User: The target is an archaeal ArnR1-like winged helix-turn-helix domain-containing protein.

Target sequence: MAEILEIAKSGTLKTQIMYKANLSFAQLNEYLKFMLKTKLLDKFYANGKEIYGSTKKGKDFLNRHSELTQLLKDPENSKNSVKIPPANLLK

Starting minibinder: SEAWFAFAVDLIQELIDEALDNPPTPETMAQNRKILRMIMAGGPTDKAGLRRFKREADKVFRKAERRVKGDPEKLAIVKAMKRLFLEVMPEFQ

Structure prediction before any mutation:
Amino acid sequence: MAEILEIAKSGTLKTQIMYKANLSFAQLNEYLKFMLKTKLLDKFYANGKEIYGSTKKGKDFLNRHSELTQLLKDPENSKNSVKIPPANLLK
Amino acid sequence: SEAWFAFAVDLIQELIDEALDNPPTPETMAQNRKILRMIMAGGPTDKAGLRRFKREADKVFRKAERRVKGDPEKLAIVKAMKRLFLEVMPEFQ
């Protein structure tokens, strides 16, 4: 899920999300539905094309995920544990 | 399975539209081939389902050819994308 938000930071096509995140057809459909419903992604139309972009909520999620990932990778500097839900527990 | 056909056709249409706006390179054609293979991998495995998908995709390509009729550069792009789709489709083997 974080990978999709990263790919879509600047607006991206469905086929590019599928390709870059190496998603199956079923996974692509499932992730897009969920992320649109939860407002992590928005859908726009530009030049008659559907463009997917990370929302403010999605970018905030991505930033928190990145901060927590760095804390977990450097335990000497990670004195305070921070709880986050795993990305795949969203329903 | 109606949702699969609609979504798969939508993805093929998106590839065509992108190729028309940004003429493909050998690198982007390889990317398009992989995307088409990924679409096919999620679809029907029976003969009837594959024939239906081919008919729906063929409608998309014919519509695109009519839309760019009179523009030889764009028509060549649509035909290249159609050839790529036919290479990925097992029914033509």

Expert: Every structure and outcome here is a computational prediction, not a laboratory measurement.

User: The first design is F53I/K82R. Binder residues F53, in helix 3, and K82, in helix 4, have no consistent contact with the target. What happens?

Expert: Predicted binding is stronger, and this design becomes the current lead. Neither I53 nor R82 engages the target, so the contacts do not explain the gain, and neither swap can be credited alone.

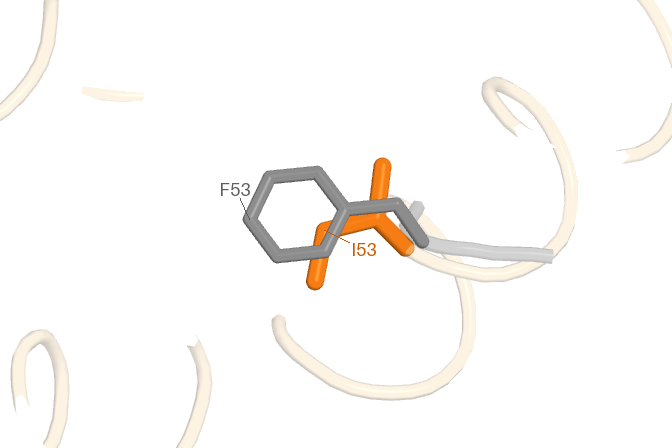
F53I, with the old side chain gray and the new one orange; target residues, blue in these close-ups, are too distant to appear here. Throughout, dashed lines are the polar contacts of just the one model drawn; the text follows the consensus of the predictions, so the two can differ.

User: Binder E14, in helix 1, rests against target L13, K14 and T15. It forms a salt bridge with K14 and hydrogen bonds to the T15 side chain and the backbone of K14 and T15. What does E14W do?

Expert: It scores far below the current lead, and the binder cannot be placed reliably. Tryptophan is bulky and lacks the carboxylate that pairs with lysine and accepts those hydrogen bonds, so the swap probably removes a polar anchor.

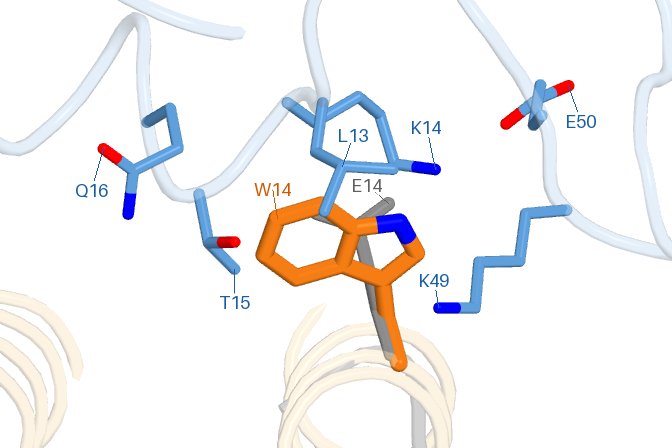
E14W overlaid on the earlier pose, with target L13, K14, T15 and their neighbors.

User: Binder E18, one turn along, touches target L13 and forms a salt bridge with target K49. How does E18K fare?

Expert: Predicted affinity falls sharply, leaving no trustworthy bound arrangement. Reversing the charge likely turns attraction to target K49 into repulsion.

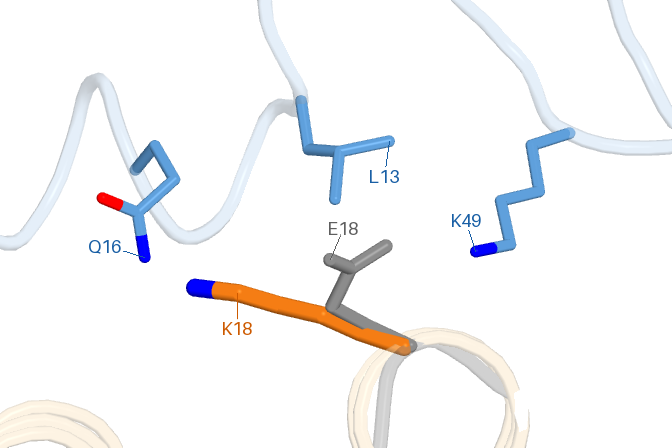
E18K overlaid on the earlier pose, beside target L13, Q16 and K49.

User: What about W4I? Binder W4 lies against target F25 near the start of helix 1.

Expert: Predicted binding is about the same, so W4 stays. I4 still meets target F25, and binder A8 now joins it, suggesting that smaller nonpolar groups can also cover this ring.

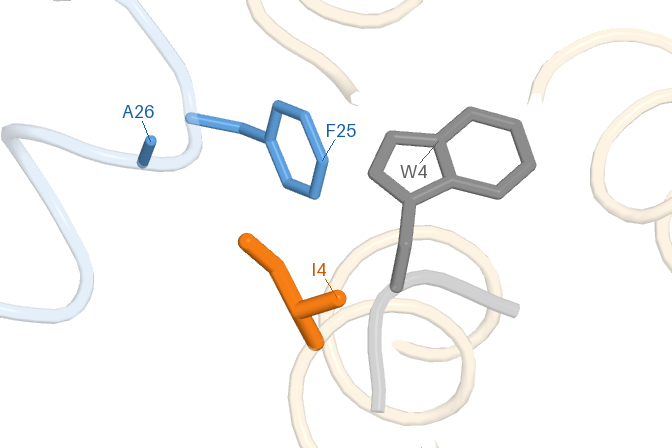
W4I next to target F25 and A26.

User: Back at binder E18, with its contacts to target L13 and K49, what does E18R do?

Expert: This design is predicted to bind much worse, and no dependable complex emerges. Arginine, like lysine, brings a positive charge toward target K49, which supports the idea of repulsion.

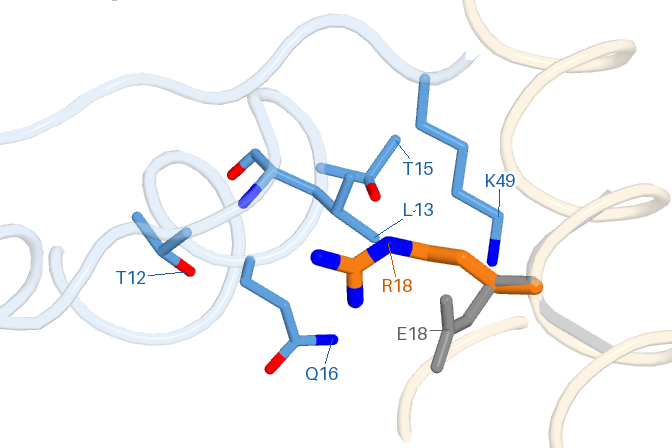
E18R superimposed on the earlier pose, with target residues including L13, Q16 and K49.

User: Binder L11, in helix 1, sits against target K14, T15, F25 and L28. What follows from L11S?

Expert: Predicted affinity rises greatly, making this the current lead. S11 only grazes target K14 and T15. Binder F7 trades target N29 for M18, binder M38 gains target Y19, and binder E14 loses its hydrogen bond to the target K14 backbone. Removing a hydrophobic contact is often costly, but here leucine may crowd the interface, with serine letting its neighbors settle more comfortably.

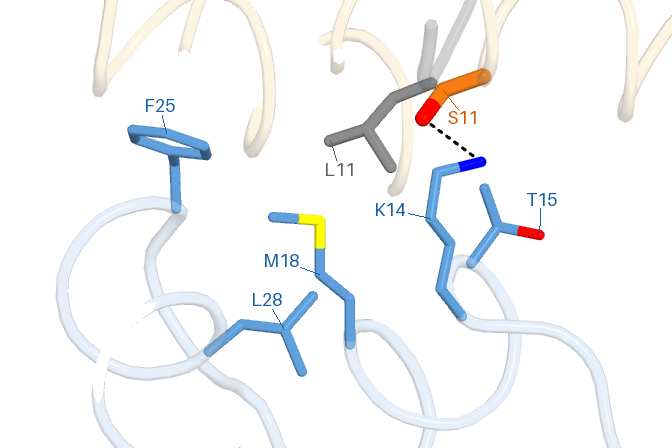
L11S among target K14, T15, M18, F25 and L28.

User: Binder T45 is in a loop and makes no lasting target contact. How does T45S compare?

Expert: It scores level with the current lead and is not kept. S45 also stays off the target, so losing a methyl group here seems to matter little.

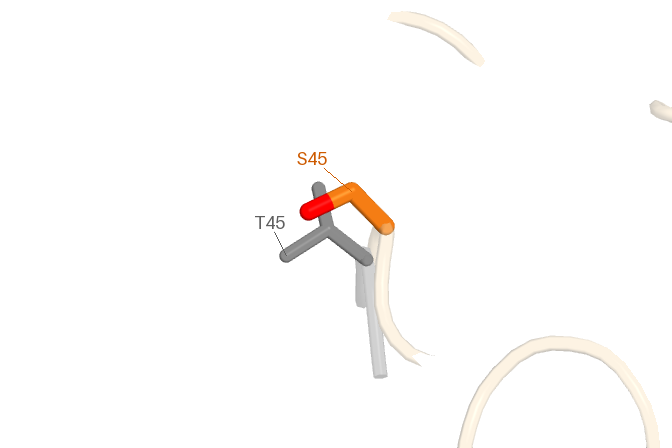
T45S, with no target residue near enough to show.

User: And M40L? Binder M40 belongs to helix 2 and has no regular partner on the target.

Expert: Predicted affinity hardly moves, and M40 remains. L40 finds no partner either, as might be expected for a conservative swap outside the interface.

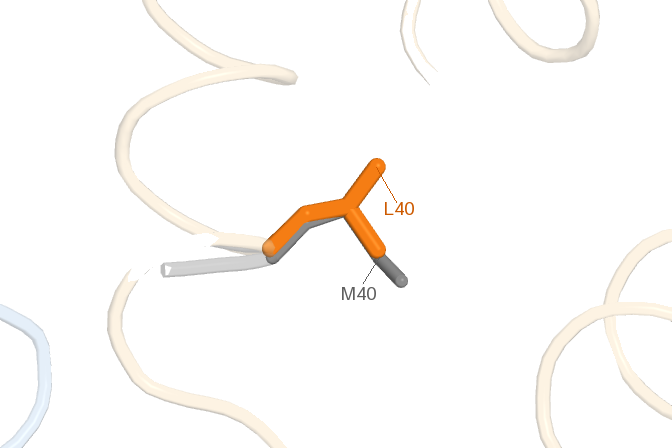
M40L, with no target residue in drawing range.

User: In the current lead, binder E18 leans on target L13 and K49 and keeps its salt bridge to K49. What about E18L?

Expert: The swap is predicted to impair binding and is dropped. L18 still touches target L13 but loses K49. The penalty is smaller than with lysine or arginine, plausibly because leucine removes the attraction without adding repulsion.

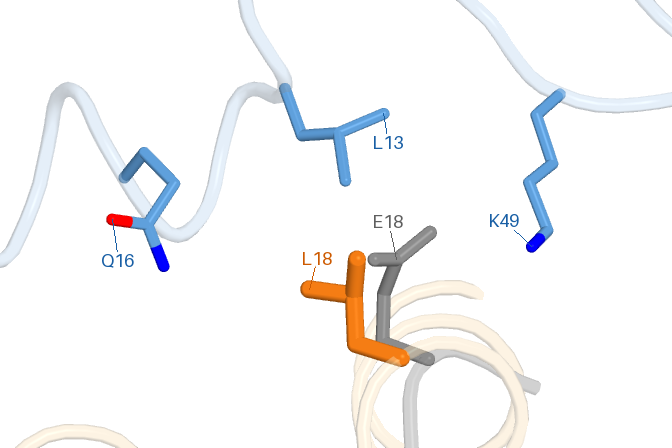
E18L beside target L13, Q16 and K49.

User: Binder P90, in helix 4, has no persistent contact with the target. What does P90A do?

Expert: This design is predicted to bind better and takes over as the current lead. A90 does not engage the target either, so contacts offer no explanation. Alanine restores the backbone hydrogen bond donor that proline lacks and may steady the helix.

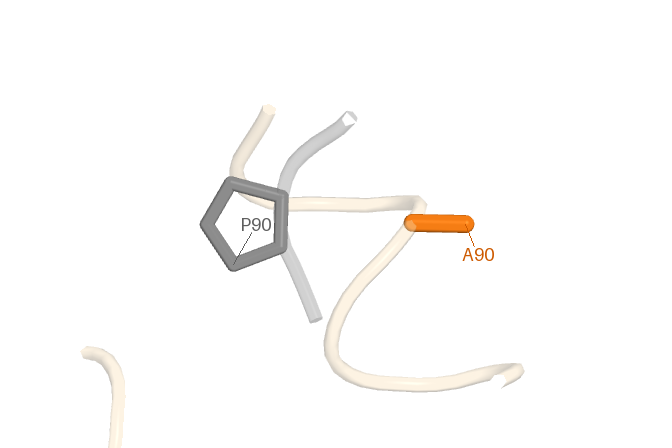
P90A, with the old binder overlaid on the new pose and no target residue close enough to draw.

User: With A90 in place, how does T45S fare? Binder T45 still sits in its loop without a target partner.

Expert: Predicted binding is again essentially unchanged. S45 picks up no stable contact, and the current lead keeps threonine.

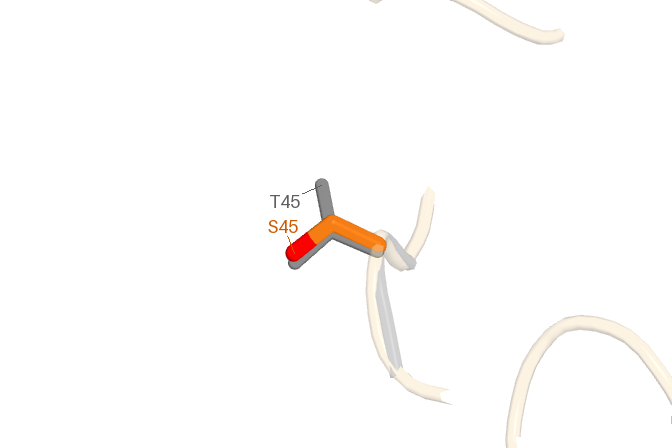
T45S, with the target too far away to appear.

User: Next is K34M/G42A, in helix 2. Binder K34 rests on target Y19, while binder G42 just brushes target F25. What is the result?

Expert: Predicted binding is weaker, so neither swap is kept. M34 stays on target Y19, and A42 now presses against target F25. Binder D10 and E18 lose their packing against target K14 and K49, respectively, and binder Q31 loses a hydrogen bond to target Q16. The added methyl might nudge the binder out of position, but the effects of the two swaps cannot be separated.

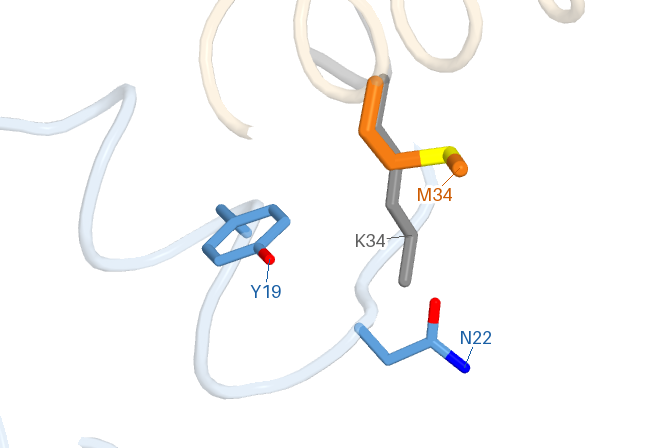
K34M with target Y19 and N22.

User: Binder D17, in helix 1, makes only glancing contact with target K49. What happens with D17G?

Expert: It scores about even with the current lead and is not adopted. G17 has no consistent target contact, suggesting that D17 adds little to the interface despite its charge.

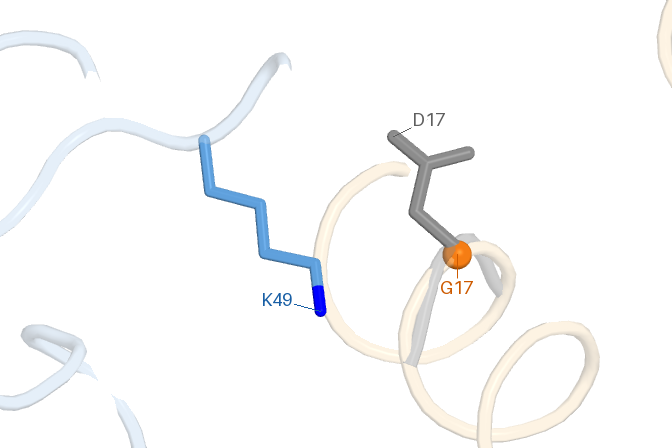
D17G near target K49.

User: Binder M40 still has no firm contact with the target. What does M40L do in this background?

Expert: Once more, there is no clear change in predicted affinity. L40 stays out of the interface, and methionine is retained.

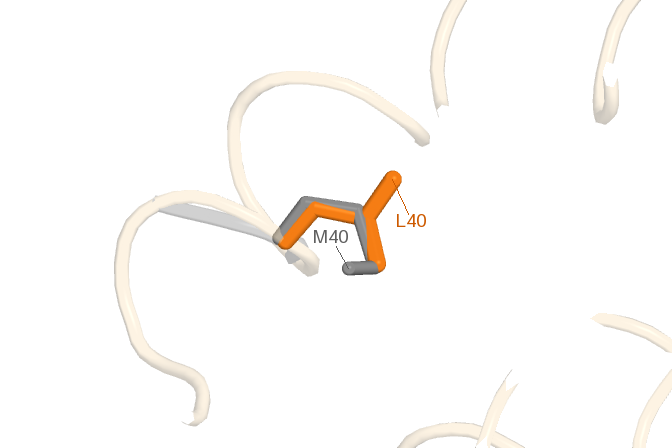
M40L, with no target residue close enough to include.

User: What about G42V alone, where binder G42 lightly touches target F25?

Expert: Predicted binding is far weaker, with no reliable placement on the target, so G42 stays. Helix 2 probably passes too close to target F25 to fit a branched side chain. That would also fit the K34M/G42A result, without proving alanine responsible.

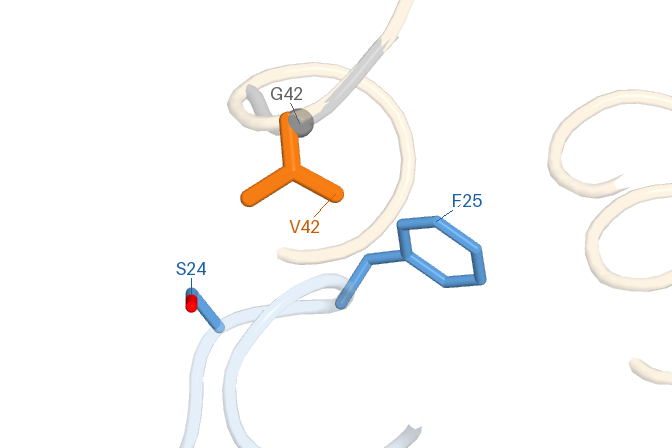
G42V overlaid on the earlier pose, next to target S24 and F25.

User: How does E18P compare, given binder E18's contact with target L13 and its salt bridge to target K49?

Expert: It scores below the current lead and is set aside. P18 only skims target L13 and K49, and binder L15 loses target T15. As with leucine, the missing salt bridge is a likely cause, and proline may also distort helix 1.

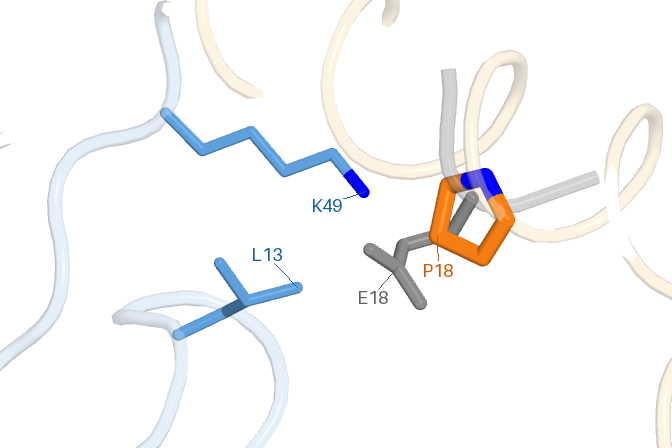
E18P with target L13 and K49.

User: Binder Q31, in helix 2, hydrogen bonds to target Q16 and lies against target Y19. What does Q31V do?

Expert: The design is predicted to bind about equally well, and Q31 stays. V31 keeps the contact with target Y19 but gives up the hydrogen bond, which may be worth little because water can satisfy the same groups.

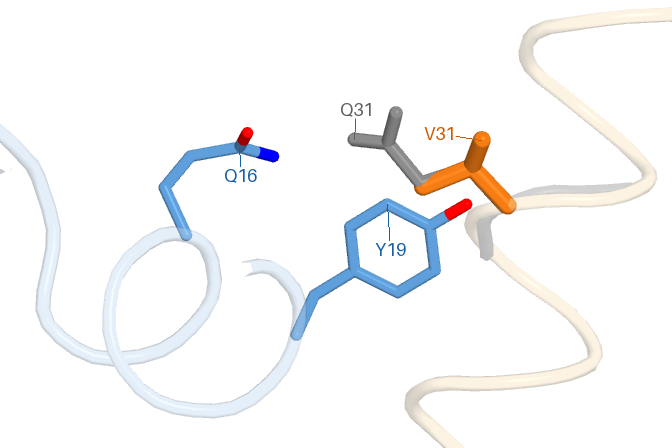
Q31V beside target Q16 and Y19.

User: Binder F7, in helix 1, nestles among target K14, M18, F25 and L28. How does F7W fare?

Expert: Predicted affinity falls, so F7 is retained. W7 reaches the same residues, but binder D10 no longer packs against target K14, and binder M38 loses target L23. The larger ring may push the nearby surfaces apart.

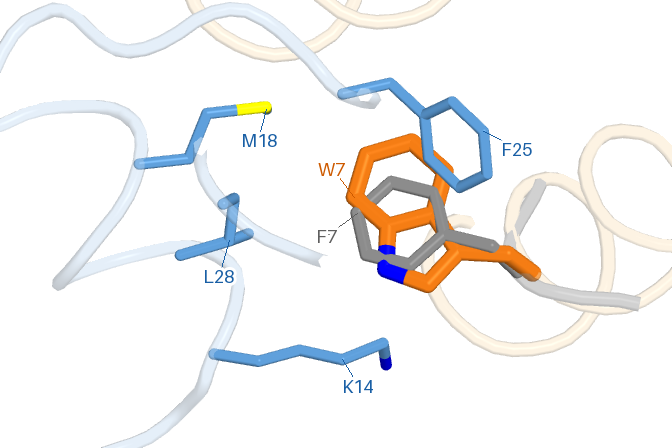
F7W among target K14, M18, F25 and L28.

User: Binder D21, late in helix 1, forms a salt bridge with target K49. What about D21E?

Expert: It scores on a par with the current lead and is not carried forward. E21 preserves the salt bridge, although binder E18 loses its packing against target K49. Either acidic side chain appears able to reach the lysine.

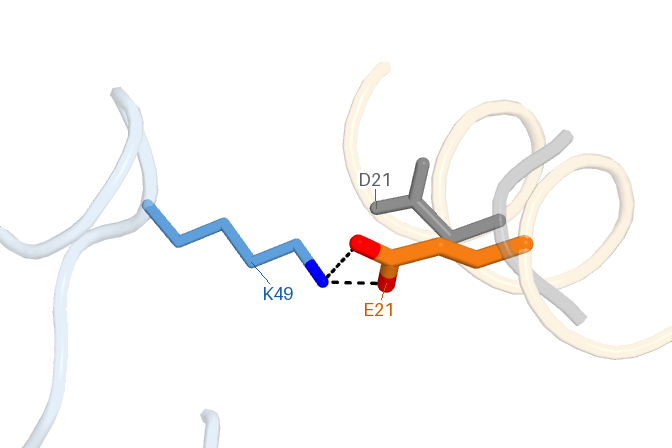
D21E next to target K49.

User: Which design is best overall, and what does this target want from a binder?

Expert: The best is L11S/F53I/K82R/P90A, which is predicted to bind far better than the starting design.

Its sequence: SEAWFAFAVDSIQELIDEALDNPPTPETMAQNRKILRMIMAGGPTDKAGLRRIKREADKVFRKAERRVKGDPEKLAIVKAMRRLFLEVMAEFQ

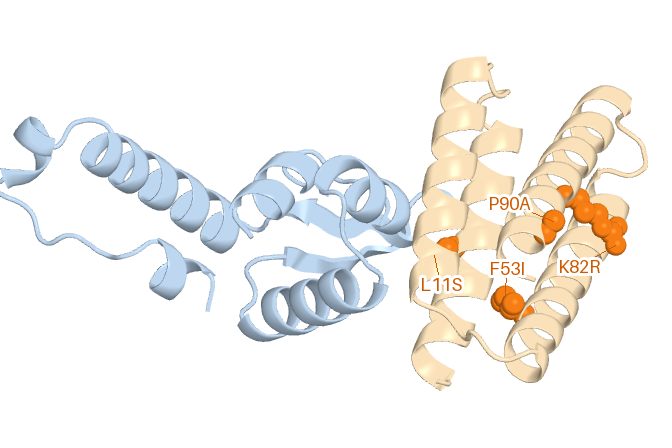
The whole final complex, with the target pale blue, the binder pale orange and side chains that differ from the start as orange spheres.

The predictions favor an acidic face on binder helix 1. E14 pairs with target K14 and hydrogen bonds to target T15, while E18 pairs with target K49, and every replacement tried for these glutamates weakens predicted binding. Binder D10 and D21 add salt bridges to target K14 and K49, respectively, with glutamate serving about as well at position 21.

Beside those charges, they favor nonpolar packing without excess bulk. Phenylalanine at binder position 7 suits the patch formed by target K14, M18, F25 and L28. Position 11 does much better with serine than leucine, and in the final complex S11 hydrogen bonds to target K14. Binder L15, I35, M38 and I39 together cover target T15, M18, Y19, N22 and L23, though no swap tests them. Binder positions 4 and 31 tolerate isoleucine and valine, respectively. Away from the interface, P90A and the F53I/K82R pair are favored for reasons the contacts do not reveal.

On the binder, the predictions argue against removing or, above all, reversing the charge at position 18, placing tryptophan at 7 or 14, and crowding target F25 with a branched side chain in place of G42.